A tryptophan on a β-strand marks this site on CopC, a copper resistance protein from Methylococcaceae. Nearby lie a nonpolar patch and a cluster of acidic side chains. All structures and binding changes here come from a model's assessment of each interface, not from measurement.

Target sequence: MQKLLMIVLFWMAAGAAQAEAVSHHGGPILHCTPPQFFDESPAAESSVASVDEFTLFASDNTDPSTVNVWVNNTKIPAHVEQQRSGRWLIKGKLVAPITSGRVWFKVTGDSQEGCDELRVWNVYIR

Starting binder: QRRRLRRELRRLRRRLQQLLRRRRRLRRRFYQAEDVSARQVAYYRAQRAYLNAMIAMVQARYQRVAAALQ

The two are predicted to dock like this:
Amino acid sequence: MQKLLMIVLFWMAAGAAQAEAVSHHGGPILHCTPPQFFDESPAAESSVASVDEFTLFASDNTDPSTVNVWVNNTKIPAHVEQQRSGRWLIKGKLVAPITSGRVWFKVTGDSQEGCDELRVWNVYIR
Amino acid sequence: QRRRLRRELRRLRRRLQQLLRRRRRLRRRFYQAEDVSARQVAYYRAQRAYLNAMIAMVQARYQRVAAALQ
């Protein structure tokens, strides 16, 4: 699948509720917009001396209670704080810095209506 | 006629549940996967979009048949 098609589907999703996101009013939720995750730090595909913390933003339709972050497959506690614009700042700190190798990040979250999204990115230690 | 329409509603409801299960399994697979690449996320989004389109079609037909029973 080409990235352009995925980006269009991400923004123009025809509403997709998970089965567990059937509105409690009787039908599956089909027309909702997934969260958007963006502006990660450290930046995707960058090289840094070490990683001991991260930040990124989520669109204003994000349910903050559903946000989870993993670093190298370890779930990291994340603080989620709403900004003046309505978007969410997601940040966290590792117990110990990662000082070698590749650092793989995964963030997941749902919109208030229950549409899911995930974003992944790599950062390299140099 | 009404009996046929009720059978069709039951069939459409079963089809809808099958599609919803497929979507849930797809999400679970990618939610729990380790070391997922951005390309694999793109594949997930495409598959999710396809299932959502199928669900919308089945749900629209369900609503039309349900209206015909009123």

The starting binder, our first baseline, meets the site with two helices and their connecting loop.

## E34G/D35N

What happens when E34G/D35N removes two acids from the binder's loop? The predicted effect is negative. G34 only grazes target N73, and N35 trades a salt bridge with target R102 for contact with W104. Binder V36 loses its backbone hydrogen bond to W104, which may be part of the cost.

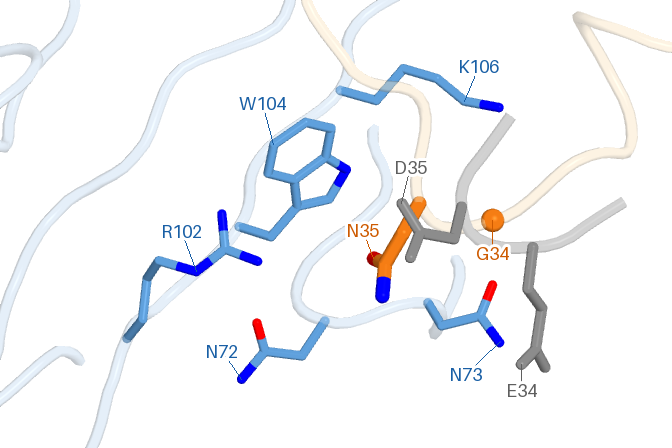
E34G/D35N, with old side chains gray, new ones orange, and target residues, including N73, R102 and W104, blue. Throughout, dashed lines are the polar contacts of just the one model drawn; only those that persist from model to model count as bonds in the text.

## R27I/Y44M/R45L

Can the helices take the nonpolar swaps R27I/Y44M/R45L? The calculation strongly disfavors them and cannot place the binder reliably. The old side chains form salt bridges or hydrogen bonds with target D110, D116 and E117, acids that probably need polar partners.

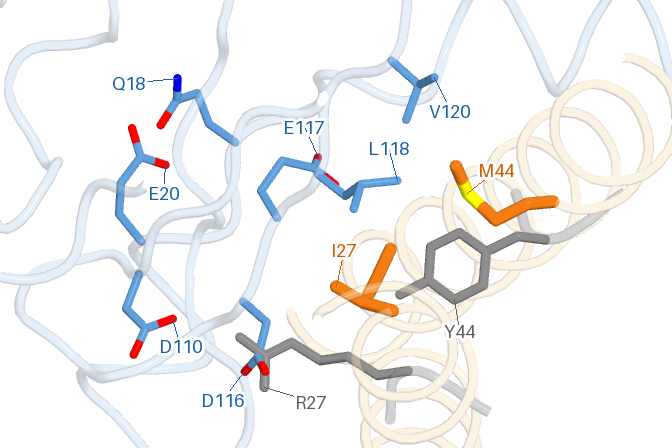
R27I and Y44M with target D110, D116, E117 and L118.

## Y31F/D35N/V36L

How about the conservative swaps Y31F/D35N/V36L? They are predicted to be beneficial and become the baseline. On the first helix, F31 keeps tyrosine's contacts with target K106 and T108 and adds D116 and L118. N35 hydrogen-bonds to target R102 in place of the salt bridge, and L36 retains the backbone bond to W104. No swap can be credited alone.

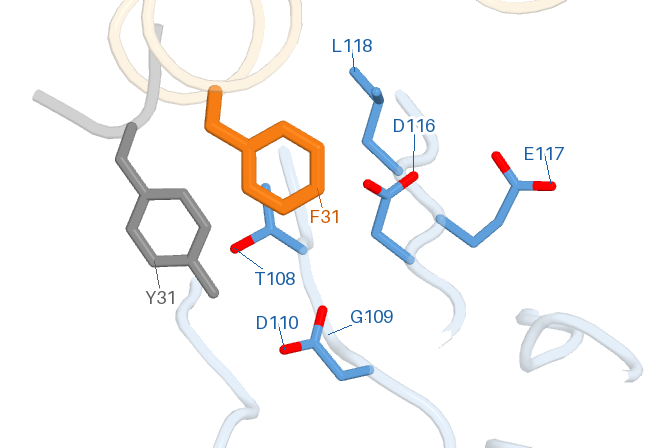
Y31F with target T108, D116 and L118.

## R23L/N35W

What does R23L/N35W do? It is predicted to be harmful. Position 23, on the first helix, loses only glancing contacts. W35 leans against target W104 but gives up the hydrogen bond to R102, plausibly the greater loss.

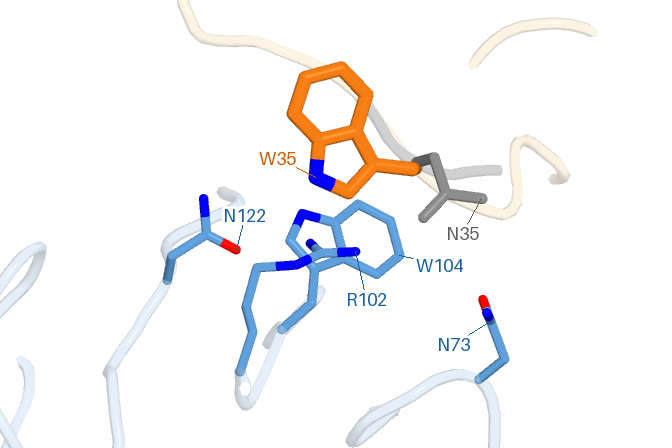
N35W with target R102 and W104.

## R13K/Y44M

Does R13K/Y44M matter? Its predicted effect is strongly negative, with no dependable pose. Binder R13 has no lasting target contact, so suspicion falls on Y44 in the second helix, which lies against target L118 and hydrogen-bonds to D116. Methionine cannot supply that bond.

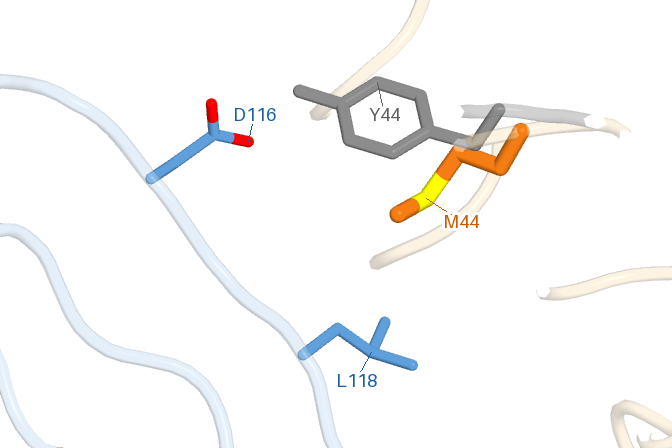
Y44M with target D116 and L118.

## Y44R/Y62Q

Would Y44R/Y62Q, bringing positive charge toward the acids, suit the site? It is predicted to be highly deleterious. R44 forms salt bridges with target D116 and E117 and still touches L118, while position 62 stays off the interface. Binder R27 loses its bridge to D116, but the contacts do not readily explain so large a drop.

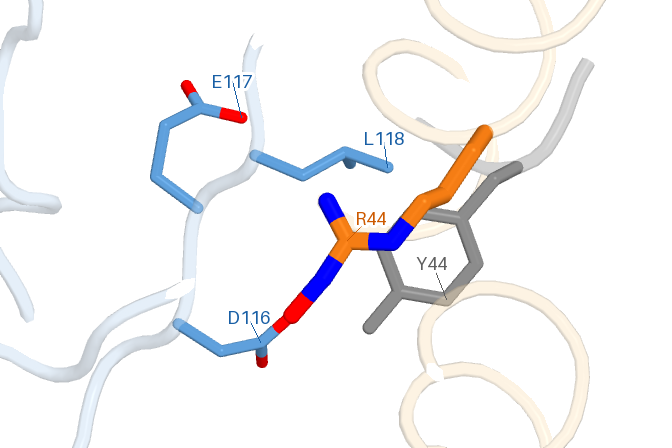
Y44R with target D116, E117 and L118.

## A38S/R45Q

What follows from A38S/R45Q on the second helix? The mutant is predicted to be roughly neutral and is not kept. Position 38 still just brushes target V120. Q45 hydrogen-bonds to target E117, apparently an adequate substitute for arginine's salt bridge there and its bond to the L118 backbone.

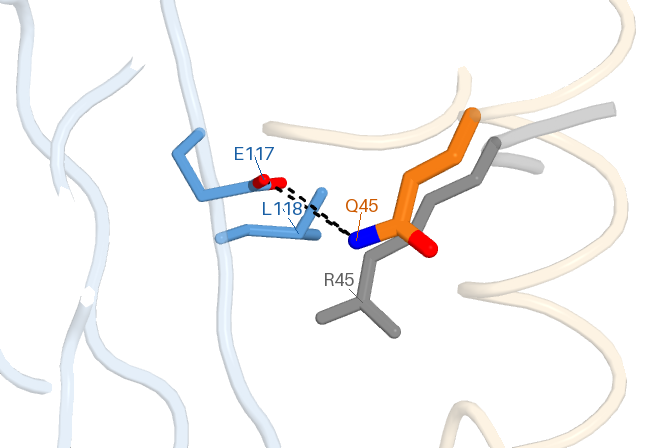
R45Q with target E117 and L118.

## N35W/V41L

Is there room for N35W/V41L? The pair is strongly disfavored by the calculation. W35 rests against target R102 and W104 without asparagine's hydrogen bond. On the second helix, L41 touches target L118 but loses V120, suggesting that valine fits this patch better.

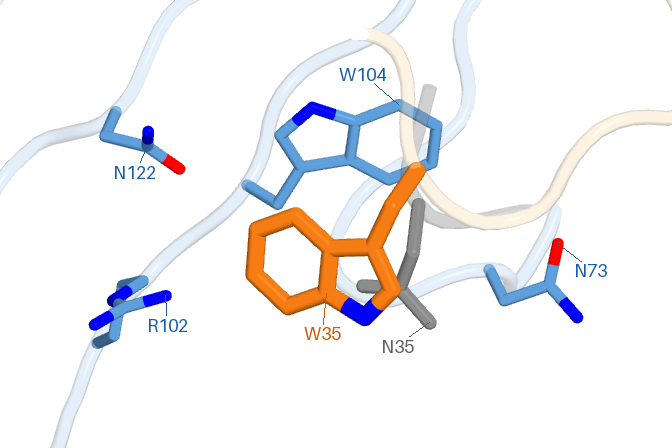
N35W with target N73, R102 and W104.

## R27K/A56R

How does R27K/A56R, one swap per helix, fare? The predicted effect is positive, and it becomes the baseline. K27 keeps the salt bridge to target D110, though not the one to D116. Where alanine only skims target L30, the longer R56 reaches H31, and this added loop contact may contribute.

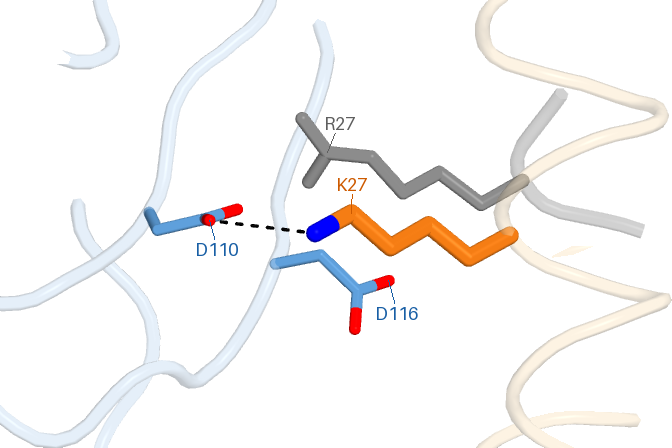
R27K with target D110 and D116.

## E34G/R39G/N52Q

And E34G/R39G/N52Q? This mutant is predicted to be deleterious. Positions 39 and 52 have no stable target contacts. G34 exchanges contact with target N73 for a backbone bond to K106, while binder N35 and L36 lose their bonds to R102 and W104. Glycine's flexibility may let the loop rearrange.

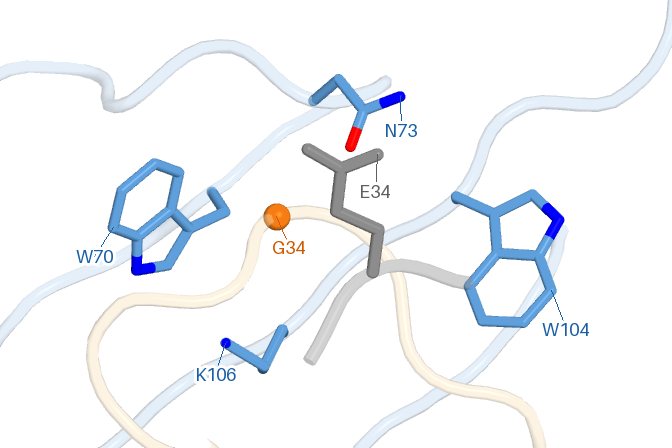
E34G with target N73, W104 and K106.

## A38Q/Q59H

What comes of A38Q/Q59H, far apart on the second helix? The calculation favors it, and both swaps join the baseline. Q38 hydrogen-bonds to the backbone of target V120, where alanine makes no consistent contact. H59 keeps glutamine's contact with target L30 and adds P28. Either gain could be responsible.

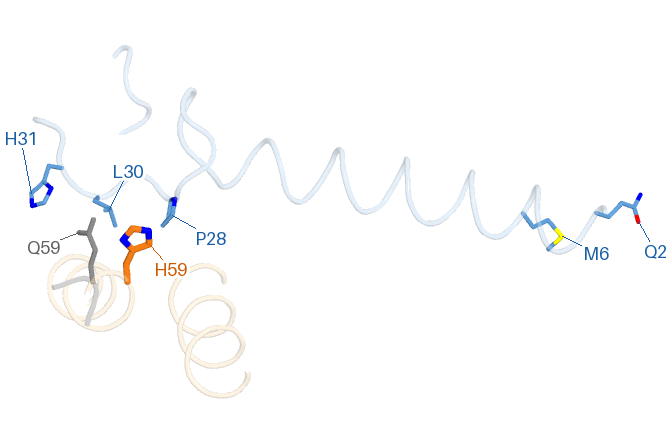
Q59H with target P28, L30 and H31.

## L20I/E34D/Y44A

Where does L20I/E34D/Y44A lead? It is predicted to be very harmful, leaving the pose uncertain. In the baseline, L20 touches target P28 and E34 touches N73. Their swaps are modest, so the likelier cause is Y44A, which removes the ring beside target L118 and the hydroxyl that bonds to D116.

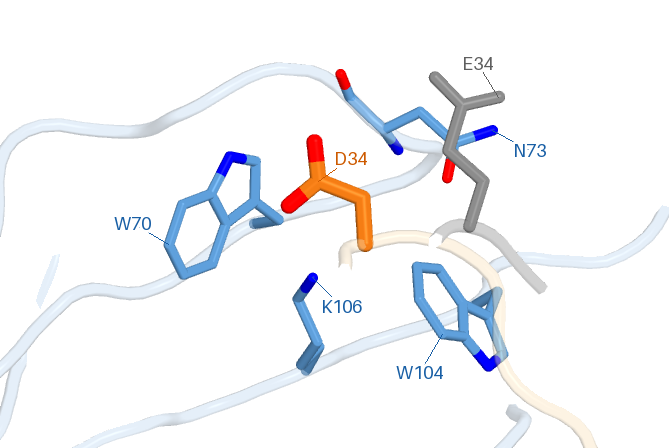
E34D, laid onto the baseline pose, with target N73, W104 and K106.

## K27E/R45L/R48K

What if K27E/R45L/R48K alters three basic residues? The predicted effect is sharply negative, and no trustworthy pose emerges. E27 would presumably repel target D110, and L45 cannot bond to E117. K48 stays positive but may not reproduce arginine's bonds to target E117 and the D116 backbone.

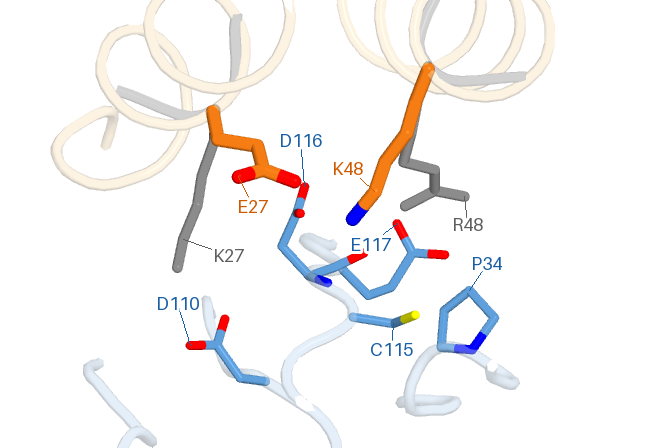
K27E and R48K, laid onto the baseline pose, with target D110, D116 and E117.

## N35W/V41W

How do the two tryptophans of N35W/V41W behave? They are predicted to be strongly deleterious. W41 extends valine's contacts to target R119 and bonds to the L118 backbone. However, W35 lacks the hydrogen bond to target R102, and binder K27 switches its bridge from D110 to D116. The bulk may displace the binder.

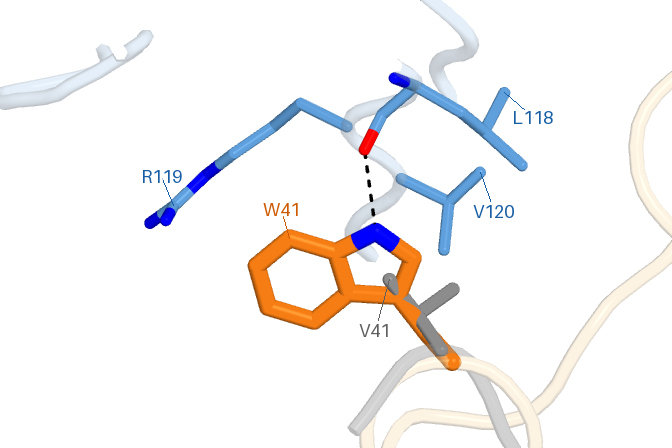
V41W, with the old binder laid onto the new pose, beside target L118, R119 and V120.

## K27D/L36A

What should we expect from K27D/L36A? The calculation disfavors it heavily. D27 loses the bridge to target D110 and sits near the like-charged D116. A36 gives up leucine's contacts with target L118 and V120, and the loop's backbone bonds change partners. Both repulsion and lost packing probably count.

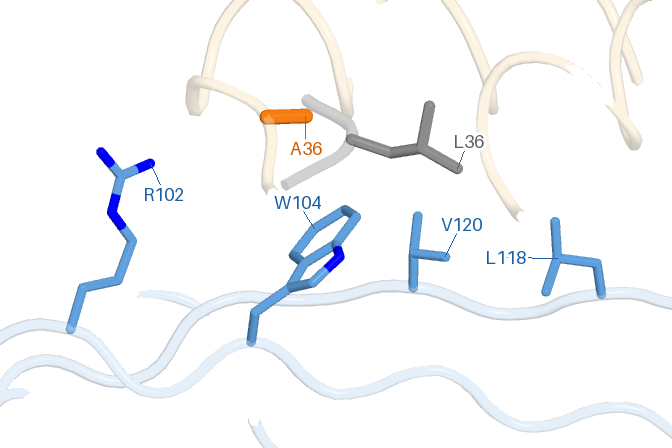
L36A with target R102, W104, L118 and V120.

## R23H/F30W/L36M

Does R23H/F30W/L36M change the picture? It has a large negative predicted effect. H23 loses arginine's bond to the backbone of target I29, M36 loses contact with target V120, and W30, like phenylalanine, scarcely meets the target. Binder Y44 also loses its bond to the D116 backbone. These small losses may add up.

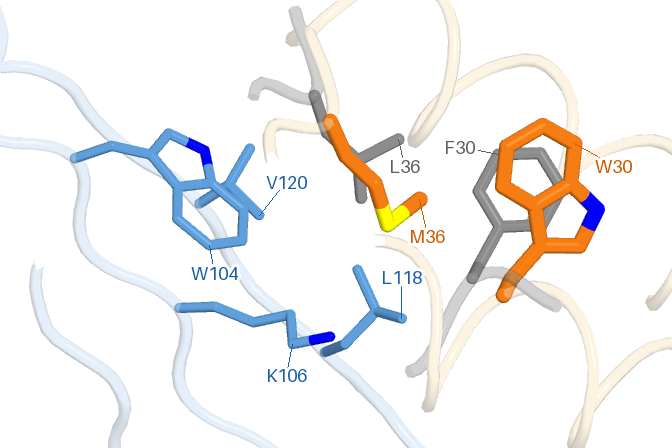
F30W and L36M with target W104, K106, L118 and V120.

## What the target wants

The best design combines Y31F/D35N/V36L, R27K/A56R and A38Q/Q59H. Its modelled interface is confident and far more favorable than the starting one.

Final binder: QRRRLRRELRRLRRRLQQLLRRRRRLKRRFFQAENLSQRQVAYYRAQRAYLNAMIRMVHARYQRVAAALQ

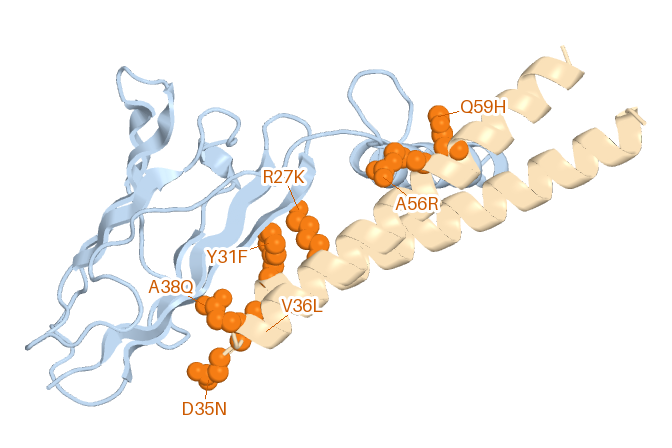
The final complex, with the target pale blue, the binder pale orange, and side chains that differ from the start as orange spheres.

The predictions favor a binder that meets target D110, D116 and E117 with positive side chains at 27 and 48, tyrosine at 44, and a hydrogen-bond donor at 45, where glutamine seems to serve as well as arginine. Around target L118 and V120, they favor nonpolar side chains of fitting size: F31, L36 and V41.

In the binder's loop, they favor a small polar residue at 35 facing target R102, with backbone bonds to W104 and K106 preserved. At the edges, they favor side chains that reach: Q38 to target V120, and R23, R56 and H59 to the target loop from P28 to H31.

The disfavored mutants suggest avoiding any replacement of Y44, acids at 27, glycine at 34, tryptophan at 35, alanine at 36 and extra bulk at 41. Because every mutant combines swaps, each preference remains an inference.